# Replacements in a minibinder against cutinase

The target is cutinase from Pezizomycotina: MFAKSAVLALFSIALTANANPTPQRSGNNLPCDPVHVIAVRGSSDPYPGPHGNIINAICAEWPQGQCGYEDVVYPATFENYCNSVSAGQRNGIQQITAYAQRCPDSKIVLSGYSQGGQVVGDILGGSESGNVAGCQMQASTGLDPNTAPGNRINAALTFGDVRHTANQPYNTGTGANRNGIAPRSGTTLQNMNRFSNVLRTWCNANDPVCAGGSDGNAHGSYFDAVAREAGQWVKQKLGTATQPPTSSNPGGNPTPTPTPTPTPQPTQPPSCQAQRWAQCGG

The starting minibinder is: MTKSREEEMEEALRKMRKFFREALEQNGLDPEEREKVTENAIKSFRDMFEAYLESGGKSRFFFF

In silico complex, binder last:
């Protein structure tokens, strides 16, 4: 278990002071990057907080300057938990919609941890009305995967999701067959699952939140343990969704040959260093 | 308005306990099993918080 670790003095500032928090990264003046990550922090995390490790791992697969992120702006609180989740869903949908409209060529990645995982799931599938995770959720509608902006989400990820649901086709990790503390069912699960082709969830069996486990350290483990795997999965998902234009215009006859699938060319590993998004270090 | 780190830890743990108990009530576990799962999780989060405090803030931890 944790015996010792690196210094987290900045964590104390985030816990003890509400003055001068690190500003969220959001707004309609963000660049139109080829890859844009929309990140949903966990309860009480700063923006982007430890989720910066996931963002960094995703962006490391792309050339420098071609991947960036924004934060879904929402309270991320235990207090008024269900209202916080609802605000995250509404703002997340608005932010996805605005970015997709402004940046039609960008590939959009949606990523959420813990409470932010519930927000991601509600963005995709909506929430039922009723007692969820100990508080009253109001019914809400998720996105439609066949129309904008739902069809603009190229990858969606969750880690330690409060509403992790056993045995879904997109589940991975040792907890894939376990229910969390508030599993989904019924219509909202069916609606979330319409996104299965772009969705992957990580859950460790020992995580109390997503798997009913008894090791709280597992709940914080994803940012180190699976970040690289998550970035590689996003790269495969986004590359699989489109072939790059093959561009070499032959100088003569333009008759396109019906394409056999070309031999995949290796992509260069990107060395993206999104230093500004890495404010999770402080 | 400034809270000590220990006060923030205890407040966070109280909120986590309440959250787990209420959420697990809906999972169909009998009351004894719900309490056992809740208290094991809370102990684990407490141990993580205490290691953070003993390290002078060097370890990482996550509320939820």
């Amino acid at each position: 278990m944790f015996a010792k670790s690196a210094v987290l003095a900045l964590f104390s500032i985030a816990l003890t002071a509400n003055a001068n928090p690190t500003p969220q990264r959001s707004g309609n003046n963000l660049p139109c990057d080829p890859v844009h990550v929309i990140a949903v922090r966990g309860s009480s995390d700063p923006y982007p907080g430890p989720h910066g490790n996931i963002i960094n791992a995703i962006c490391a697969e792309w050339p420098q300057g071609q991947c960036g992120y924004e934060d879904v702006v929402y309270p991320a609180t235990f207090e008024n938990y269900c209202n916080s989740v609802s605000a995250g869903q509404r703002n997340g949908i608005q932010q996805i919609t605005a970015y997709a409209q402004r940046c039609p060529d960008s590939k959009i990645v949606l990523s959420g941890y813990s409470q932010g995982g519930q927000v991601v799931g509600d963005i995709l599938g909506g929430s039922e009305s009723g007692n969820v995770a100990g508080c009253q959720m109001q019914a809400s509608t998720g996105l439609d995967p066949n129309t904008a902006p739902g069809n603009r989400i190229n990858a969606a990820l969750t880690f330690g999701d409060v509403r992790h649901t056993a045995n879904q086709p997109y589940n991975t990790g040792t907890g894939a067959n376990r229910n969390g503390i508030a599993p989904r069912s019924g219509t909202t699960l069916q609606n979330m699952n319409r996104f299965s082709n772009v969705l992957r969830t990580w859950c460790n069996a020992n995580d109390p939140v997503c798997a009913g486990g008894s090791d709280g350290n597992a709940h914080g483990s994803y940012f180190d343990a699976v970040a690289r795997e998550a970035g590689q999965w996003v790269k495969q998902k986004l590359g699989t969704a489109t072939q790059p234009p093959t561009s070499s215009n032959p100088g003569g006859n333009p008759t396109p040959t019906p394409t056999p699938t070309p031999t995949p060319q290796p992509t260069q590993p990107p060395s993206c260093q999104a230093q500004r998004w890495a404010q999770c270090g402080g | 308005m400034t809270k000590s780190r220990e006060e923030e830890m205890e407040e966070a743990l109280r909120k986590m306990r309440k959250f787990f108990r209420e959420a697990l009530e809906q999972n169909g576990l009998d009351p004894e099993e719900r309490e056992k799962v809740t208290e094991n999780a809370i102990k684990s989060f407490r141990d993580m918080f205490e290691a953070y405090l003993e390290s002078g803030g060097k370890s990482r931890f996550f509320f939820f």

All structures and binding effects described here are computed predictions, not experimental observations.

## A to G at position 23, V to I at 37, M to Q at 48, F to L at 64

What do these replacements do together?

Predicted binding is improved, and this becomes the baseline, the design that subsequent replacements build on. Binder L64 keeps F64's packing against target F78 and V209 and adds a backbone hydrogen bond to target Q115. Binder I37 settles against target G212, while binder G23 and Q48 lose packing. No single replacement can be credited.

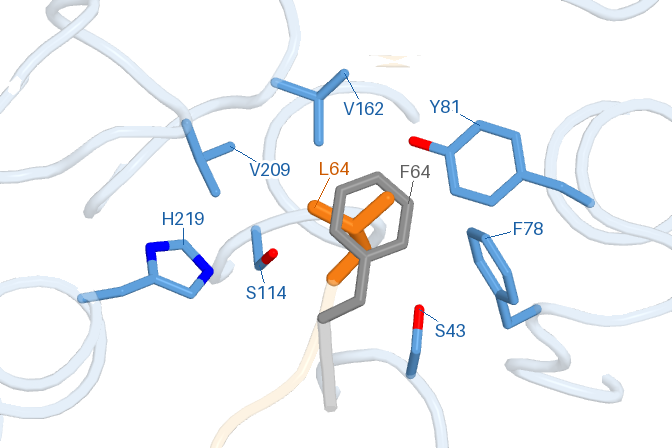
F to L at position 64, with the old side chain gray, the new one orange, and target residues including F78 and V209 blue. In every panel, a dashed line is a polar contact in that particular model; the text counts only contacts that most of the models share.

## L to M at position 53

Does a more flexible side chain matter here?

Predicted binding is essentially unchanged, so the baseline stays. Neither residue touches the target consistently.

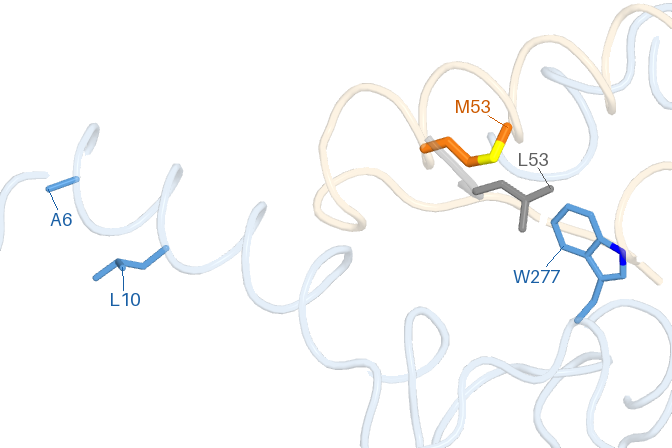
L to M at position 53, with target A6, L10 and W277.

## N to H at position 40

How does a ring compare with an amide?

This round leaves predicted binding about the same, and binder N40 remains. Both side chains rest against target S214.

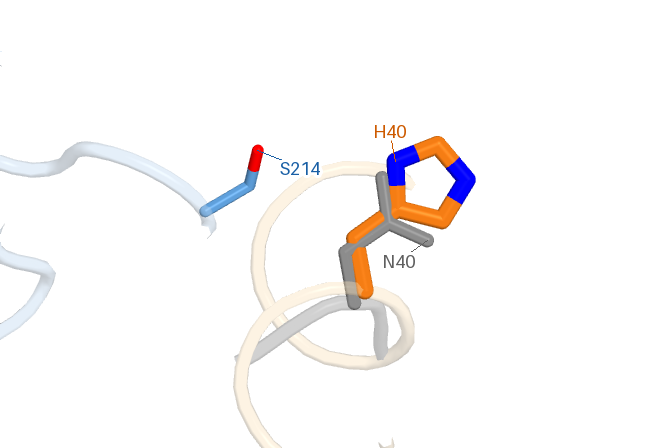
N to H at position 40, with target S214.

## F to L at position 63

What happens when the binder's tail loses another ring?

The replacement is predicted to strengthen binding and is kept. Binder residue 63 loses packing against target F78, but its backbone now hydrogen-bonds to target S114 as well as H219. The smaller leucine may let the tail seat better, although binder L64 loses its bond to target Q115.

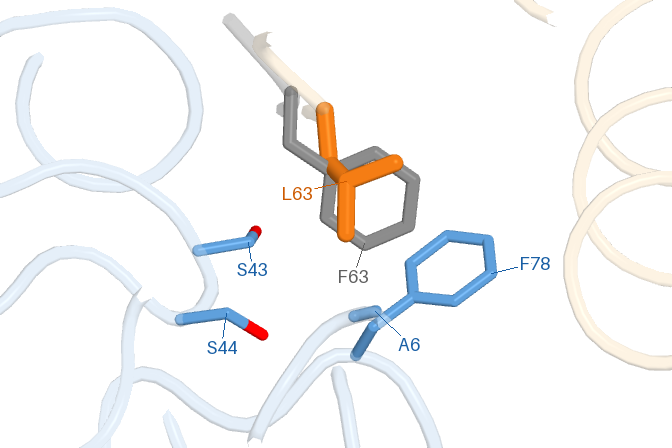
F to L at position 63, with target S43, S44 and F78.

## E to R at position 11

What follows from reversing this charge?

Predicted binding is improved, and R11 joins the baseline. Neither residue holds a target contact, so the cause is unclear. As the binder shifts, its I37 and A41 meet target S214, and its L64 regains the bond to target Q115.

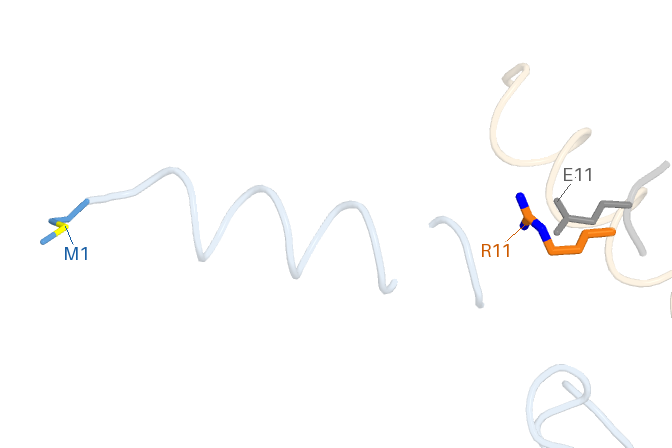
E to R at position 11, with target M1.

## L to Y at position 64

How does a terminal tyrosine fare?

Predicted binding is greatly reduced, so leucine stays. Binder L64 nestles among target F78, Y81, V162, I181 and V209. Tyrosine loses target I181 and the backbone's bonds to target S114 and Q115, suggesting that its bulk displaces the tail from this hydrophobic pocket.

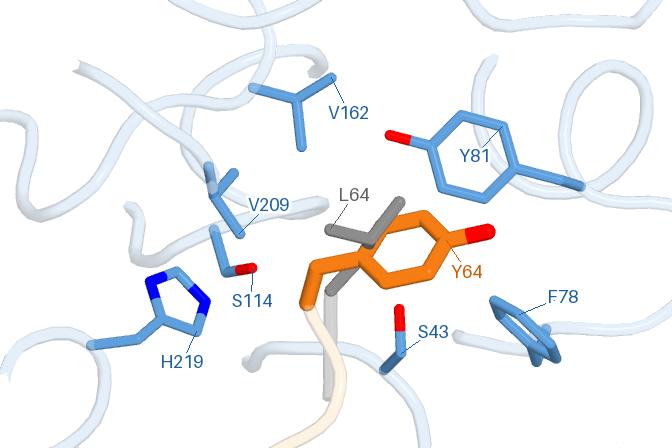
L to Y at position 64, with target F78, Y81 and V209.

## S to E at position 4, R to Q at 5, G to A at 23, L to I at 64

What does this combination do?

It is predicted to weaken binding sharply and is dropped. Binder positions 4 and 5 have no lasting contacts, and A23 gains packing on target A133 and I181. Binder I64, however, packs against only F78 in the target pocket. Branching next to the backbone may fit poorly, though this round does not isolate it.

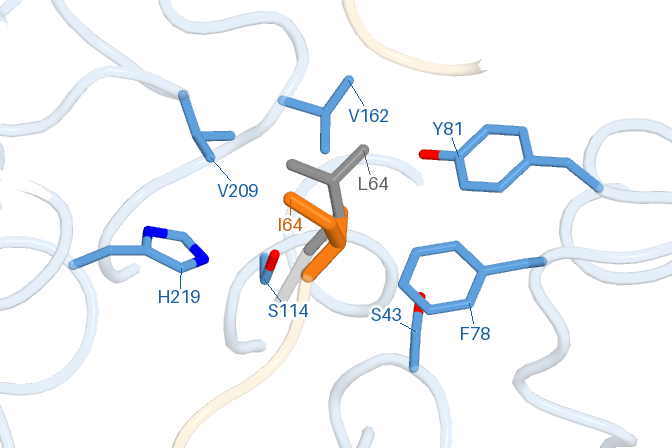
L to I at position 64, with target F78, V162 and V209.

## A to T at position 12, G to A at 23, F to Y at 62

How do three slightly larger residues compare?

Predicted binding is much reduced, leaving the baseline in place. Binder T12 trades target F78 for W277, and binder A23 again adds packing. Binder Y62 retains target P50, Y113, G220 and F223. Elsewhere, packing against target V209 and S214 is lost. Burying the tyrosine hydroxyl could be costly, but the contacts single out no cause.

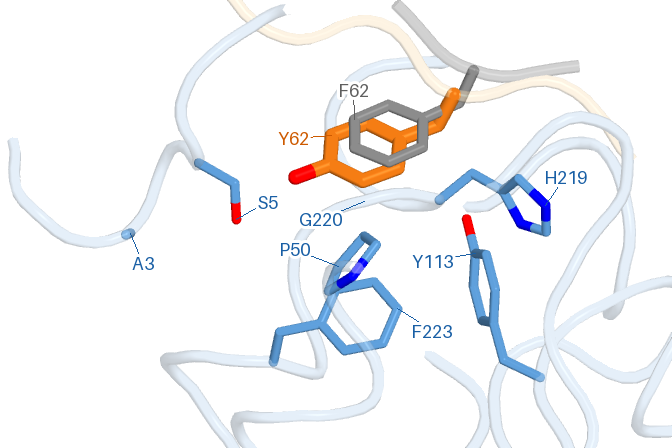
F to Y at position 62, with target P50, Y113 and F223.

## A to T at position 12, F to I at 19, S to T at 44

What if binder T12 comes with different partners?

Predicted binding is improved, and all three enter the baseline. Binder T12 now keeps target F78 while packing against and hydrogen-bonding to target W277. Binder I19 retains target F78 and A133, and binder T44 preserves the hydrogen bond to target G216. Added contact around target W277 may help, and threonine at 12 is evidently acceptable in this setting.

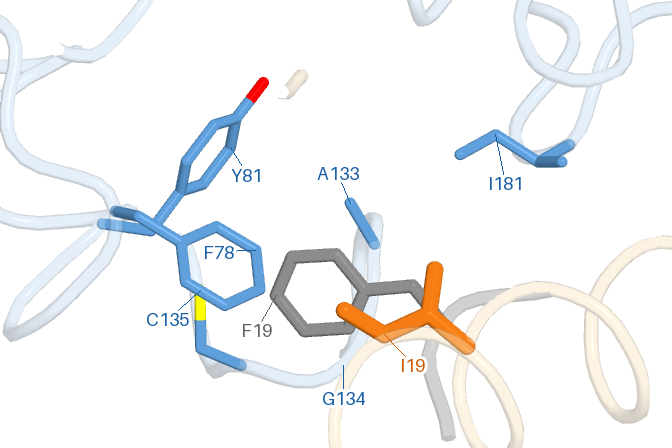
F to I at position 19, with target F78, A133 and G134.

## F to D at position 61, L to H at 64

What does a more polar tail do?

It is predicted to weaken binding severely and is not retained. No reliable bound arrangement emerges. Binder F61 had lain against target W277 and Q279 while L64 filled the pocket, so lost hydrophobic packing is a plausible explanation.

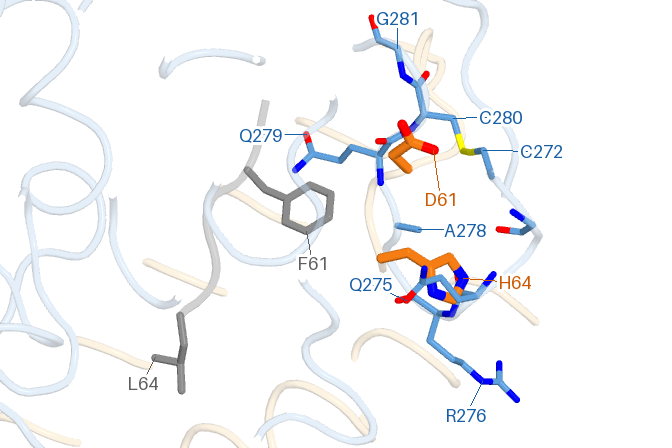
L to H at position 64 and F to D at 61, overlaid on the earlier pose, with target R276, A278 and Q279.

## E to R at position 8, R to H at 11

Does rearranging these charges matter?

Predicted binding is roughly unchanged, and the baseline holds. Binder position 8 loses its salt bridge to target R276, while H11 removes a positive charge near that same arginine. The effects may cancel, or both may be small.

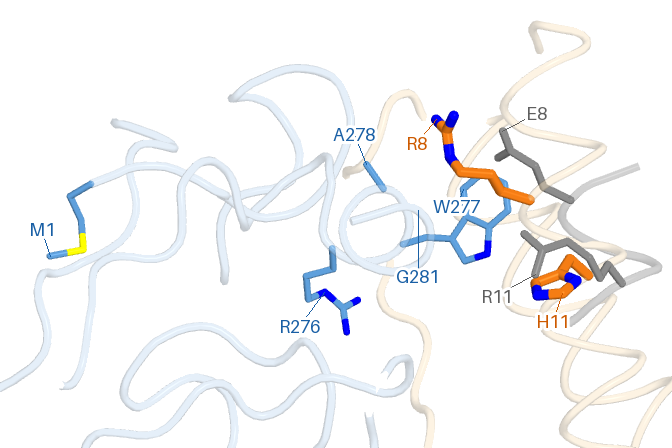
E to R at position 8 and R to H at 11, with target R276 and W277.

## G to A at position 23, A to L at 41, L to F at 64

How does the interface respond to added bulk?

Predicted binding is heavily reduced, and the variant, which cannot be placed confidently, is discarded. Binder A41 lies against target P208 and S214, where leucine might not fit. Binder A23 and F64 both occurred in the starting design, but either could also contribute.

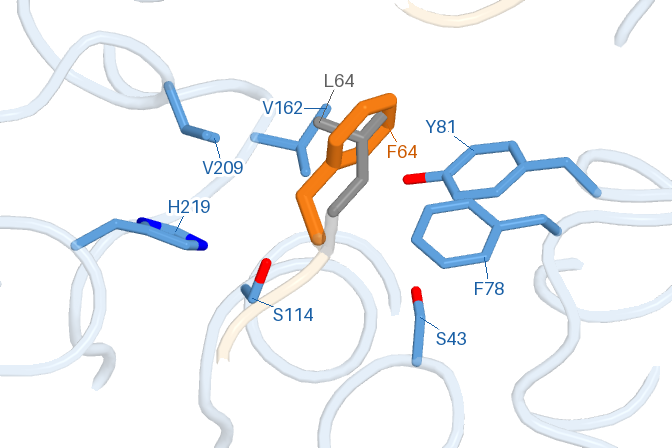
L to F at position 64, with target F78, Y81 and V209.

## F to M at position 20, F to Y at 61, L to Q at 64

What comes of replacing these three hydrophobic residues?

The set is predicted to weaken binding greatly, so the baseline stands. With the placement uncertain, only the old contacts offer clues. Binder F20 and L64 both touched target I181 and V209, a nonpolar surface that probably suits glutamine poorly.

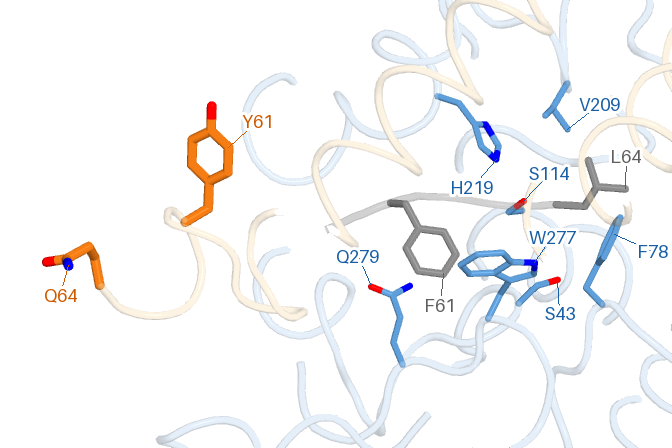
L to Q at position 64 and F to Y at 61, overlaid on the earlier pose, with target F78, V209 and W277.

## I to N at position 19, F to W at 62

How do an amide and a larger ring fare together?

Predicted binding is strongly reduced, and neither is kept. The binder sits differently: its N19 leaves target F78 and A133 for hydrogen bonds to N131 and G134, and its W62 leaves target Y113, G220 and F223 for G216 and H219. New polar contacts apparently cannot repay the lost packing.

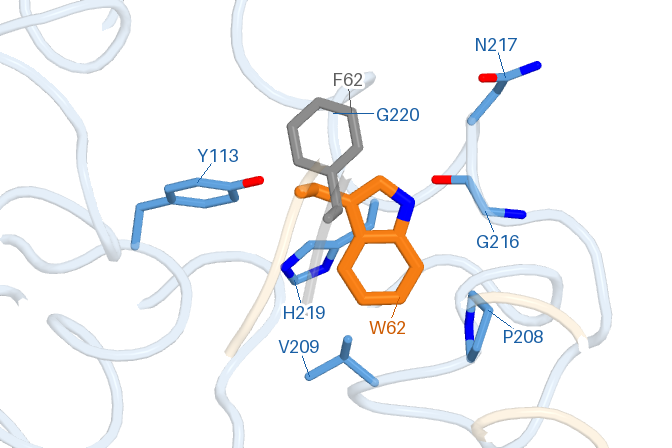
F to W at position 62, with target Y113, G216 and H219.

## E to I at position 8

What if this charge alone is removed?

Predicted binding is effectively unchanged, and binder E8 stays. Isoleucine gives up the contacts with target R276 and W277, which suggests that the salt bridge contributes little.

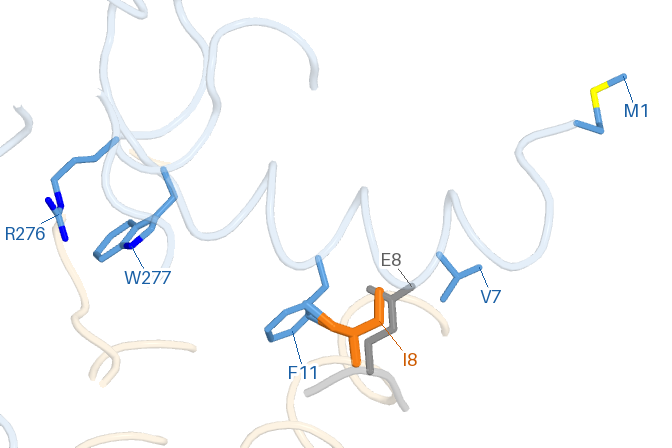
E to I at position 8, with target R276 and W277.

## T to V at position 44, L to R at 64

What results from removing a hydroxyl and adding a charge?

The pair is predicted to weaken binding drastically and is set aside, with no dependable pose. Valine cannot make binder T44's side-chain hydrogen bond to target G216, and arginine would bring charge into the hydrophobic pocket. Either could be responsible.

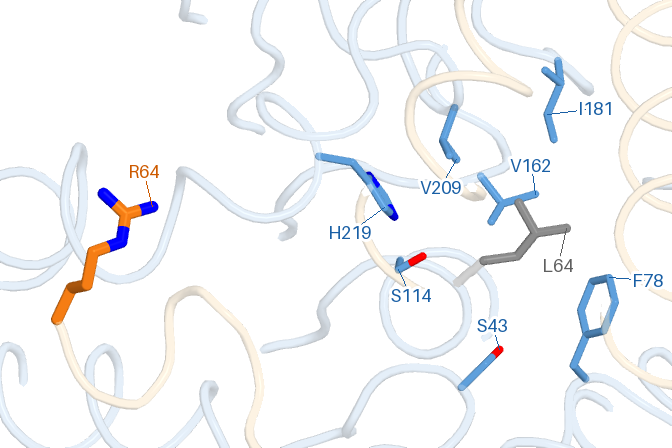
L to R at position 64, overlaid on the earlier pose, with target F78, I181 and V209.

## M to L at position 16, R to A at 34

What does this pair of helix replacements do?

Predicted binding is improved, and both are carried forward. Binder L16 touches target F78 as methionine did, and position 34 has no stable target contact either way. Binder N27 gains target P183 and binder L64 gains target V162, but the replaced residues' own contacts do not explain the result.

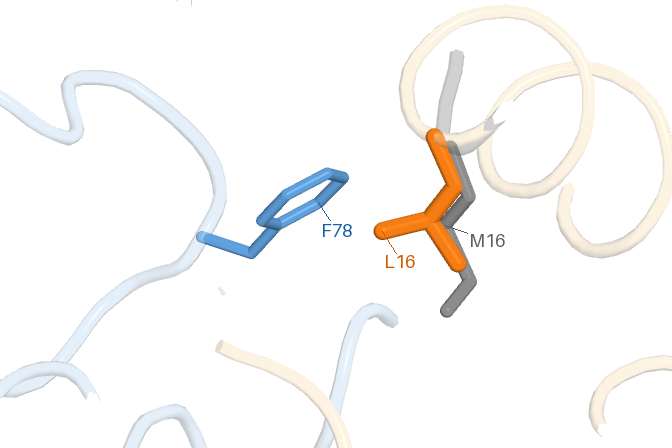
M to L at position 16, with target F78.

## What this cutinase wants from a binder

The last baseline is the best design overall, with predicted binding far improved over the start: MTKSREEEMERTLRKLRKIFREGLEQNGLDPEEAEKITENAIKTFRDQFEAYLESGGKSRFFLL

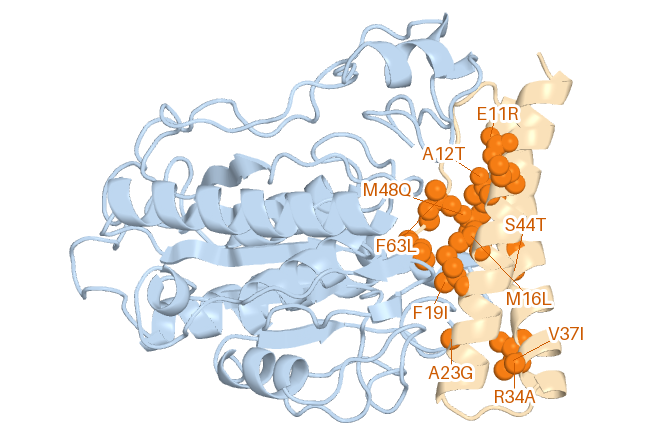
The final complex, with the target pale blue, the binder pale orange and side chains that differ from the start as orange spheres.

The predictions favor leucines at binder positions 63 and 64, with their backbones hydrogen-bonded to target S43, S114 and H219. Binder L64 fills the pocket of target F78, Y81, V162, I181 and V209. Beside them, binder F62 lies against target Y113 and F223, and binder F61 against target W277.

On the helices, the favored design covers target F78 with binder T12, L16 and I19, and target P208 with binder F20, F45 and a small A41. A hydroxyl at binder position 44 bonds to target G216. None of these helix positions is tested alone.

The predictions argue most directly against tyrosine at position 64. Isoleucine, phenylalanine and polar or charged residues there, larger rings at 62 and alanine at 23 also appear disfavored, though only in combined replacements. Binder positions 8, 40 and 53 tolerate the replacements tried.